# A minibinder on the surface of RimM

## The loop and the helices

We start with a 66-residue minibinder that lays an N-terminal loop and two of its helices against the 16S rRNA processing protein RimM from Coriobacteriales.

Here is the target: MASRYRIVCSVAKARGAKGEIVCAPVDGLPFLLRPGITVHVVPPTLHGARVTEVESVRDGGSGQAVRLAGVDSLGASEELCGRYLLVDEADLPEDLLVHDPAAIVGIEVADAARGPLGTVSAVMRGPANDVWEVRGPYGELLVPVVDGFIVSVSPDRVVMELPRGIVPEGGEGVPR

And here is the starting design: QRHFEGGRFSAEELDAIYERSSAVKREILELQKTDASIKAMSPKQLNAFIVDAQLDIVLEFARRNQ

A model of the two together, with the target as the first chain:
């Protein structure tokens, strides 16, 4: 069964008297909350709605300062502390997949010119970009994740246009 | 650590998490009637106590999706 909702942040603290919260992204995710998106509160609060909408967002150093519909008091915002906010995957940026190690492992990678390269087996984090370990017909390839190399992203496949030297060229006409 | 790396859930899983989490909340509120230490908690302390008890349920569902 394919997952539909993703945890994107924790509610780190309440701020002010009018229901503002500070939301800290979970493990390596960028700031993803935006006005108008629907969030699911997990686990549920004592008194608040299970599902609500982001009304406003202000980005800070360690998180986003957020107002949620129906969360209008310090008491309501304090109940949210320690809980997580989940977002429908349809509301997430399409290219988030390529920057999320938990989501990209197991996804097929192809090169526009060379065709299928294999499946992502691991992600190596780097200071400038991630590198995927891709295992397939050309053996193990180290594929740098650079935005300019990405041609398309779909739920089950990423198509890349990779520079010379990433995929073996000379003498290699038959995948291993 | 209660860390939900890559936590992704279906609508059905969210419903189940909600139902079981609400049951834990009800049990704690019932215990509050007879337990002096729980009764003495501030609203913030009570929320933290309830959240802590509920997070094991969320972790169980997150582990299913690994």
């Amino acid at each position: 069964m394919a997952s539909r909702y993703r945890i994107v942040c924790s509610v780190a603290k309440a701020r002010g008297a009018k229901g503002e919260i500070v939301c800290a992204p979970v493990d390596g995710l960028p700031f993803l909350l935006r006005p108008g998106i629907t969030v699911h509160v997990v686990p549920p609060t004592l008194h608040g709605a299970r599902v609500t909408e982001v009304e406003s967002v202000r980005d800070g150093g360690s998180g986003q300062a957020v107002r949620l519909a129906g969360v209008d008091s310090l008491g309501a915002s304090e109940e949210l502390c320690g809980r997580y906010l989940l977002v429908d995957e349809a509301d997430l940026p399409e290219d988030l997949l390529v920057h999320d190690p938990a989501a990209i492992v197991g996804i097929e990678v192809a090169d526009a010119a060379r065709g299928p390269l294999g499946t992502v087996s691991a992600v190596m984090r780097g200071p400038a970009n991630d590198v995927w370990e891709v295992r397939g017909p050309y053996g193990e390839l180290l594929v740098p994740v650079v935005d300019g190399f990405i041609v398309s992203v779909s739920p089950d496949r990423v198509v890349m246009e990779l520079p010379r030297g990433i995929v073996p060229e000379g003498g290699e006409g038959v995948p291993r | 650590q209660r860390h939900f790396e890559g936590g992704r859930f279906s609508a059905e899983e969210l419903d189940a998490i909600y139902e079981r989490s609400s049951a834990v909340k009800r049990e704690i509120l019932e215990l509050q009637k007879t337990d002096a230490s729980i009764k003495a908690m501030s609203p913030k302390q009570l929320n933290a106590f309830i959240v802590d008890a509920q997070l094991d349920i969320v972790l169980e569902f997150a582990r299913r999706n690994q």

The binder's loop pairs, backbone to backbone, with the target strand containing Tyr5 and Ile7. Helices 1 and 3 meet the target around Val42, Pro43 and Pro44, and helix 3 also reaches target Arg83 and Tyr84.

Every structure here, and every verdict on whether a swap helps binding, harms it or leaves it alone, is computed rather than measured. Each step changes binder residues in the best design so far, which we call the template, and is compared with it.

## Along helices 1 and 3

We begin with L14V+Y18M, both in helix 1. Leu14 rests against target Tyr5, His40 and Leu86, and Tyr18 against target Pro44 and Arg50. The result is a predicted loss, and we keep the template. Val14 no longer reaches the histidine, nor Met18 the arginine, which suggests that smaller side chains cover this surface less well.

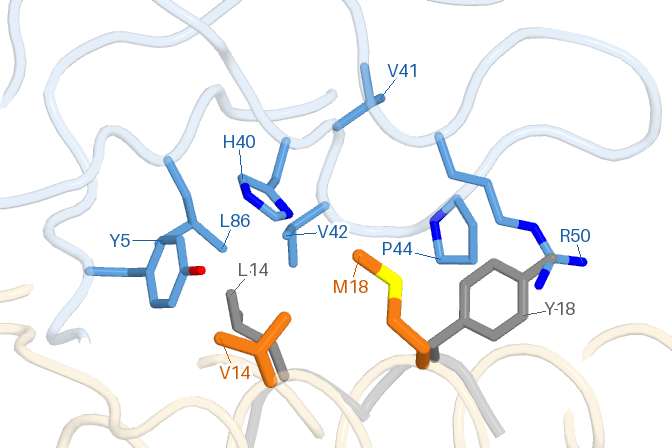
L14V+Y18M near target Tyr5, His40, Pro44 and Arg50, with old side chains gray, new ones orange and target residues blue. The close-ups each come from a single predicted structure, whose polar contacts are dashed; a bond that most other predictions lack is treated as absent in the text.

Next comes L14K+K25F. Leu14 sits in the patch we just saw, while Lys25, further along helix 1, leans on target Leu46 and hydrogen-bonds to the backbone of target Thr45. This variant is far less likely to bind, by the model. It cannot be placed reliably on RimM, so we have no new contacts to read. Pushing a charge into a largely nonpolar patch is one plausible cause.

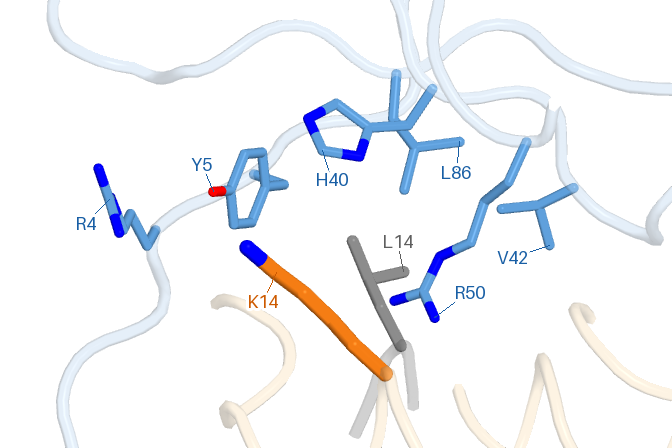
L14K, overlaid on the template's pose, beside target Tyr5, His40 and Leu86.

Now take S22V+N65T. Ser22 in helix 1 only grazes target Pro44, and Asn65 in helix 3 has no lasting partner on RimM. The pair is predicted to be neutral, and the template stays. Neither new side chain settles onto the target, as we might expect of peripheral positions, though binder Lys25 loses its hydrogen bond.

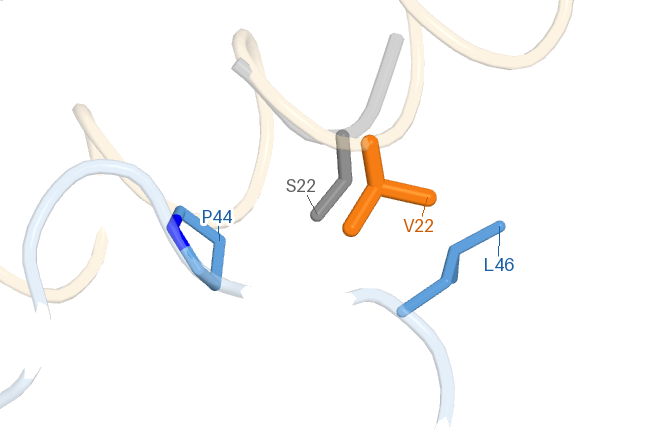
S22V near target Pro44 and Leu46.

With K25W+Q54L we replace that lysine beside target Thr45 and Leu46, along with Gln54 in helix 3, which touches target Pro43 and hydrogen-bonds to target Arg83. Predicted binding is about unchanged, so neither swap is kept. Trp25 lies against target Thr45 and Leu46 and bonds to the backbone of Pro44, while Leu54 retains only the proline contact. Added packing may offset the lost bond.

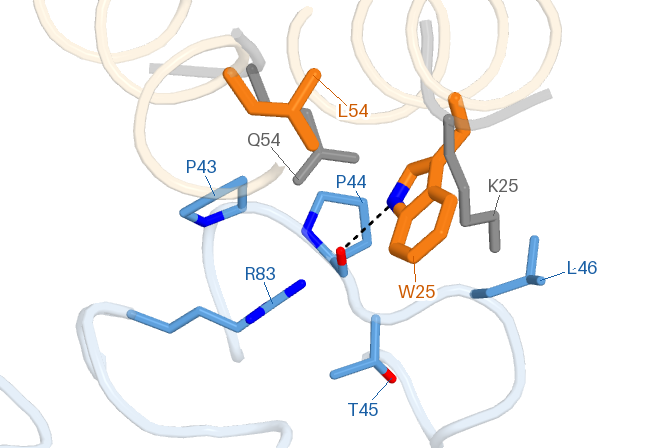
K25W+Q54L among target Pro43, Pro44, Thr45, Leu46 and Arg83.

## The strand edge and the neighboring helices

Our next step is F9H+S10D, in the loop. Phe9 pairs its backbone with target Tyr5 and sets its ring against target Ile7 and Leu86, while Ser10 just brushes that tyrosine. We get a large predicted loss. His9 keeps the backbone bond but not the packing, and binder Phe4 also lets go of target Ile7 and Tyr84. A smaller, polar ring probably suits this greasy patch poorly, although the aspartate may contribute.

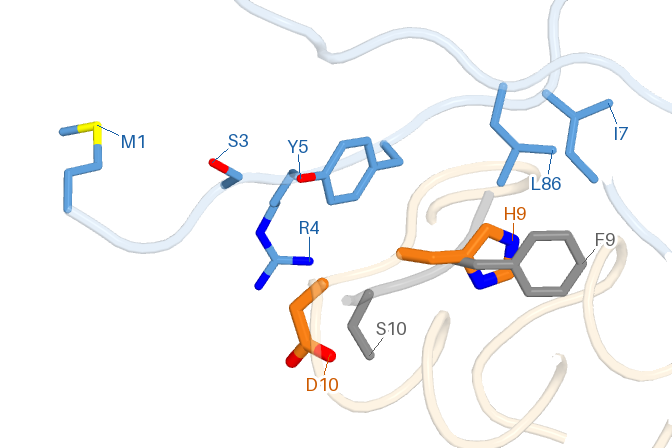
F9H+S10D beside target Arg4, Tyr5, Ile7 and Leu86.

In Y18M+N65Q, we change the tyrosine lying on target Pro44 and Arg50, plus an asparagine outside the interface. This is computed to be unfavorable. Met18 touches both of those partners and target Val42, but binder Asp15 loses its salt bridge to target Arg50, and binder Val51 leaves target Gly82. A rigid ring may organize its surroundings better than a flexible chain.

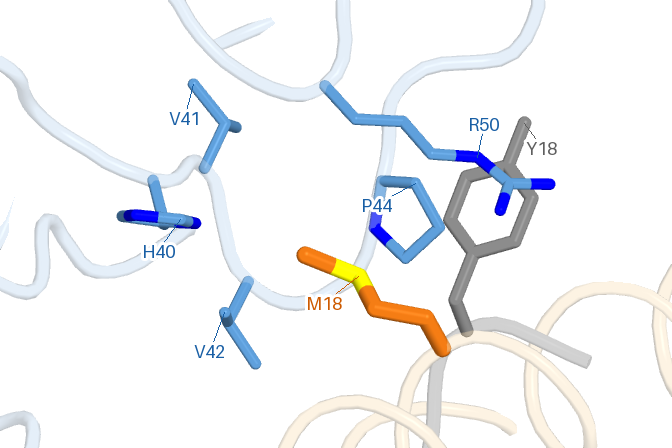
Y18M near target Val42, Pro44 and Arg50.

What about F4L+N47F? Phe4 in the loop covers target Ile7 and Tyr84. Asn47 in helix 3 hydrogen-bonds to target Arg83 and to the backbone of target Glu79 and Cys81. The pair is predicted to be deleterious. Leu4 keeps the same partners, while Phe47 touches target Leu46 and Glu79 but cannot make those bonds. Neighboring binder Val51 loses its packing too, so the bulky ring may be displacing helix 3.

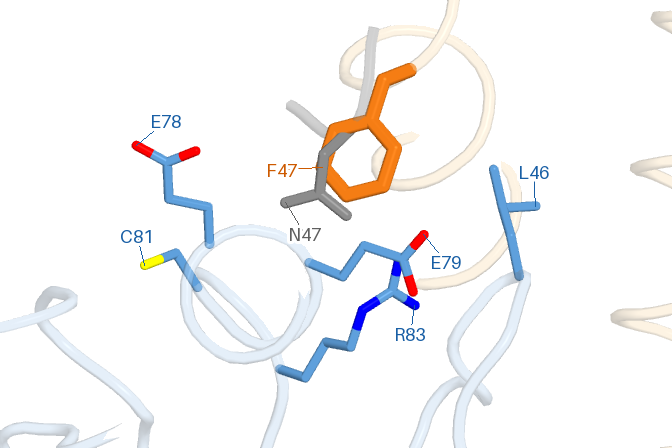
N47F among target Leu46, Glu79, Cys81 and Arg83.

Now consider R8S+K25R. Arg8 in the loop lies against target Arg6 and forms a salt bridge with target Glu89, and Lys25 still meets target Thr45 and Leu46. This is a predicted gain, and it becomes the template. Ser8 hydrogen-bonds to target Arg4 and Glu89, with its backbone also engaging Arg4. Arg25 keeps only the leucine contact. A small polar residue may fit well among the target's arginines, but we cannot divide the credit between the swaps.

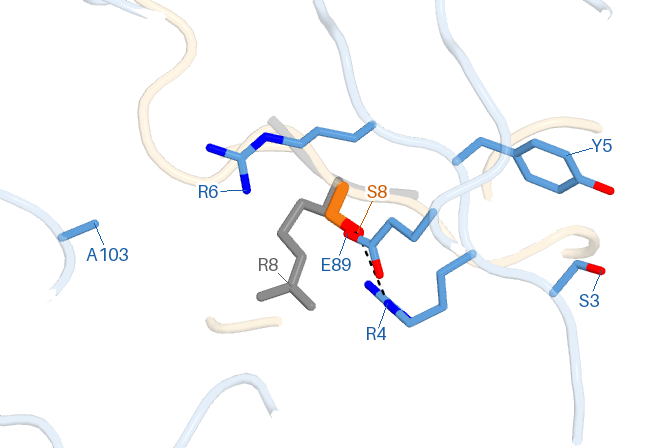
R8S beside target Arg4, Arg6 and Glu89.

## Around the target's Asp27 and Tyr84

From there we try E5D+I17F. Glu5 in the loop hardly reaches target Asp27, and Ile17 in helix 1 skims target Val42. The combination is computed to be strongly unfavorable. Phe17 gains packing against target Val42 and Pro43, but Asp5 sits close to the target's negatively charged Asp27. Repulsion could be responsible, as could the extra bulk in the helix.

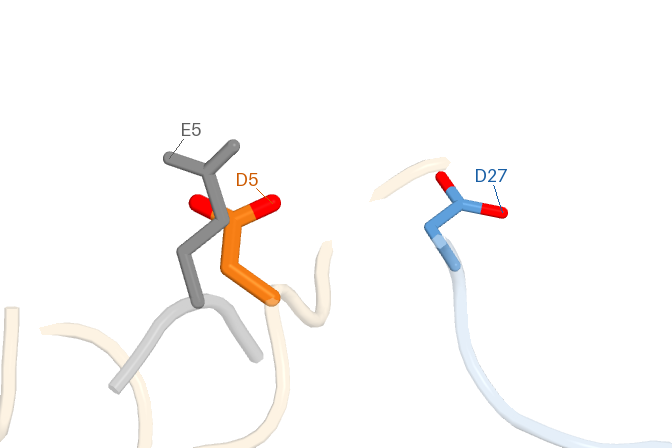
E5D next to target Asp27.

Then we have Q1M+L55F. Gln1, at the binder's tip, has no regular contact, and Leu55 in helix 3 spans target Pro43 and Tyr84. By the model, this variant is less likely to bind. Met1 stays free, and Phe55 holds the tyrosine but loses the proline. A branched side chain may fit between those rings better than a flat one.

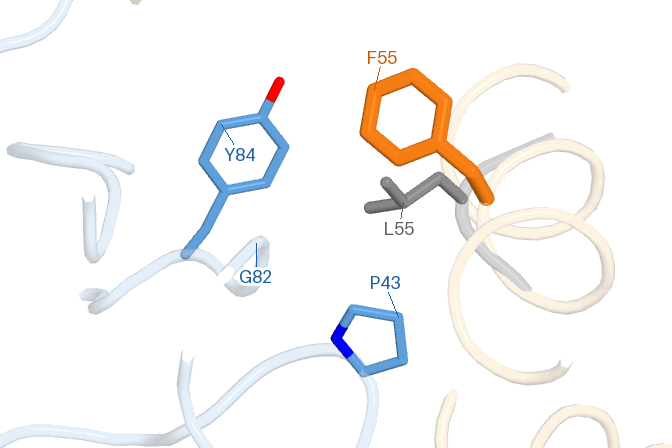
L55F near target Pro43, Gly82 and Tyr84.

In the loop again, we make E5G+G7A. Glu5 is at the fringe of target Asp27, and Gly7 shares a backbone hydrogen bond with target Ile7. The step is predicted to be beneficial, and both swaps enter the template. The new residues scarcely meet RimM, and that backbone bond goes. However, binder Arg2 now packs and hydrogen-bonds with target Tyr84, and the backbone of binder Phe4 bonds to target Asp27. Removing a negative charge and moving the flexible glycine may let the loop settle differently.

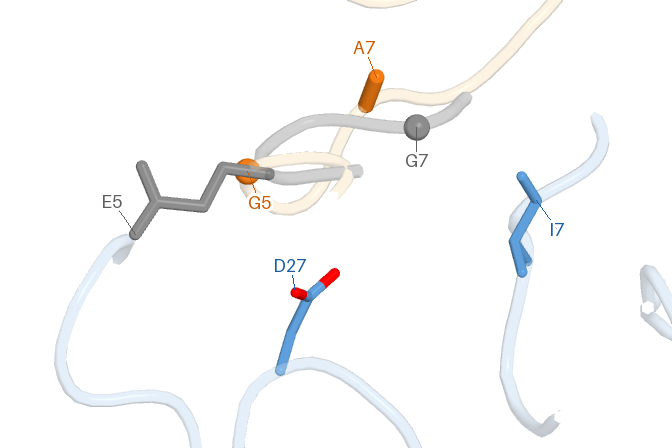
E5G+G7A beside target Ile7 and Asp27.

## Around the target's Arg50, Arg4 and Arg6

We move to Y18W+R64L. In this template, Tyr18 touches target Val42, Pro44 and Arg50 and hydrogen-bonds to the backbone of target Val41. Arg64 in helix 3 makes no persistent contact. We see a predicted loss. Trp18 keeps the proline and arginine but loses both valines, and Leu64 stays off the target. The larger ring may fit less well here, though the distant swap could matter too.

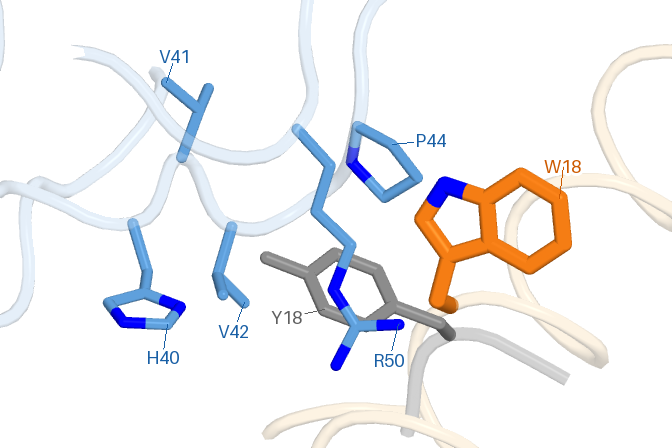
Y18W near target Val41, Val42, Pro44 and Arg50.

S8R+Y18W replaces that same tyrosine together with Ser8, the hydrogen-bonding partner of target Arg4 and Glu89. This is computed to be neutral, and the template stands. Arg8 recovers its salt bridge, and this time Trp18 bonds to the backbone of target Val41. So tryptophan seems tolerable in some settings, perhaps when that bond survives, and serine does not look essential.

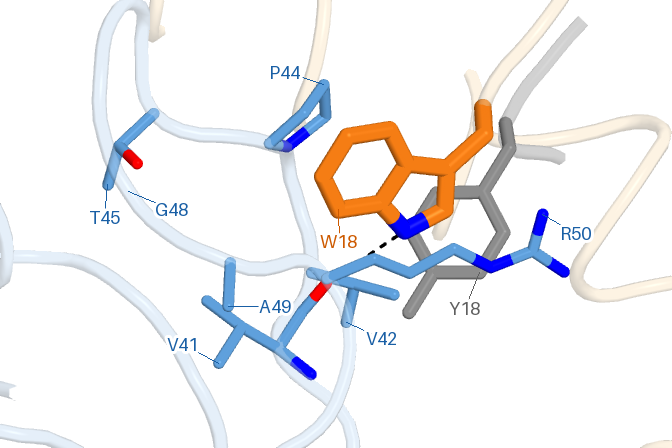
Y18W beside target Val41, Pro44, Thr45 and Arg50.

Next is S8T+S10E. Ser8 has the bonds we just described, and Ser10 lightly touches target Ser3, Arg4 and Tyr5. The model finds this about as likely to bind, and we do not carry it forward. Thr8 still bonds to target Arg4. Glu10 forms a salt bridge with that arginine while binder Glu13 loses its own, so one bridge apparently just replaces another.

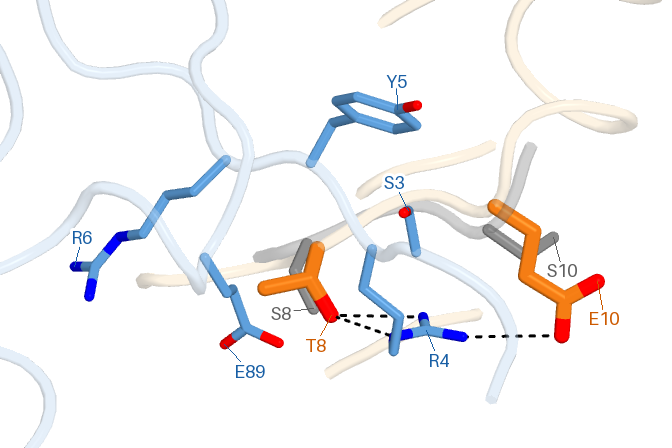
S8T+S10E near target Arg4, Tyr5, Arg6 and Glu89.

Now take G5I+G6S. Both loop glycines lie at the edge of target Asp27, and Gly6 also brushes target Arg6. The swaps are predicted to be deleterious. Ser6 bonds to that arginine and touches target Leu29, and binder Ala7 pairs with the backbone of target Ile7. Yet binder Arg2 and Phe4 lose the contacts they recently gained. That arrangement of the loop may depend on glycine's freedom.

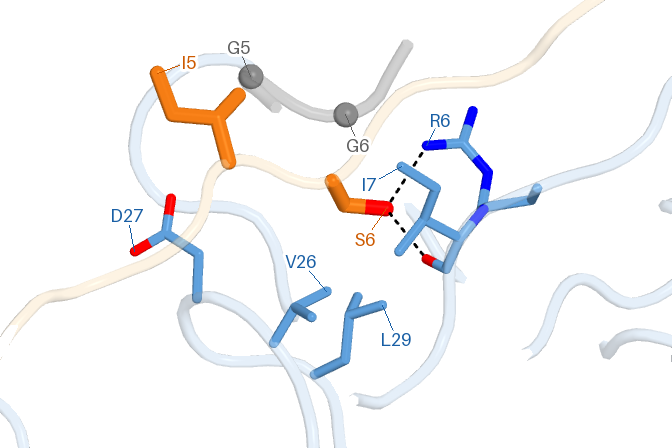
G5I+G6S among target Arg6, Ile7, Asp27 and Leu29.

## The whole interface

The best design overall carries E5G+G7A+R8S+K25R. By the model, it is far more likely to bind than the start, and its interface is predicted with confidence.

Here is its sequence: QRHFGGASFSAEELDAIYERSSAVRREILELQKTDASIKAMSPKQLNAFIVDAQLDIVLEFARRNQ

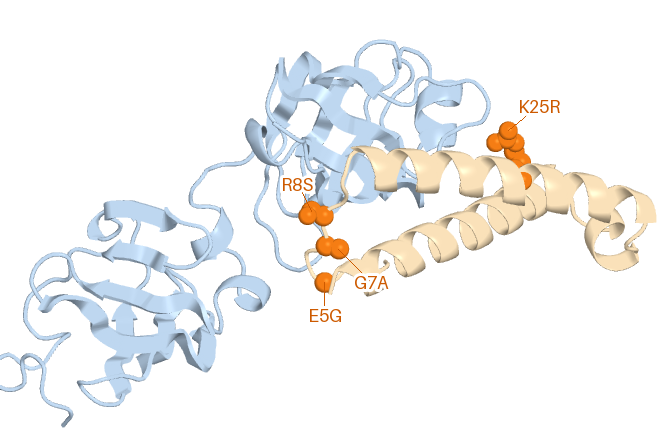
The final complex, with RimM pale blue, the binder pale orange and side chains that differ from the start as orange spheres.

So what does RimM want from a binder? Our swaps all come in pairs, so each position's preference is an inference. In the loop, the predictions favor hydrophobic side chains at 4 and 9, here phenylalanines, over target Ile7, Tyr84 and Leu86. They also favor a hydrogen-bonding residue at 8 and flexible glycines at 5 and 6.

On the helices, they favor leucine at 14 against target Tyr5 and His40, an aromatic hydrogen-bond donor at 18 beside target Val41 and Pro44, a small polar residue at 47, and leucine at 55 across target Pro43 and Tyr84. Position 25 appears to accept several large side chains against target Leu46.

The predictions argue against polar or charged replacements at 9 and 14, methionine at 18, bulky rings at 47 and 55, and an acid close to target Asp27. And judge each new contact by what the rest of the interface gives up for it.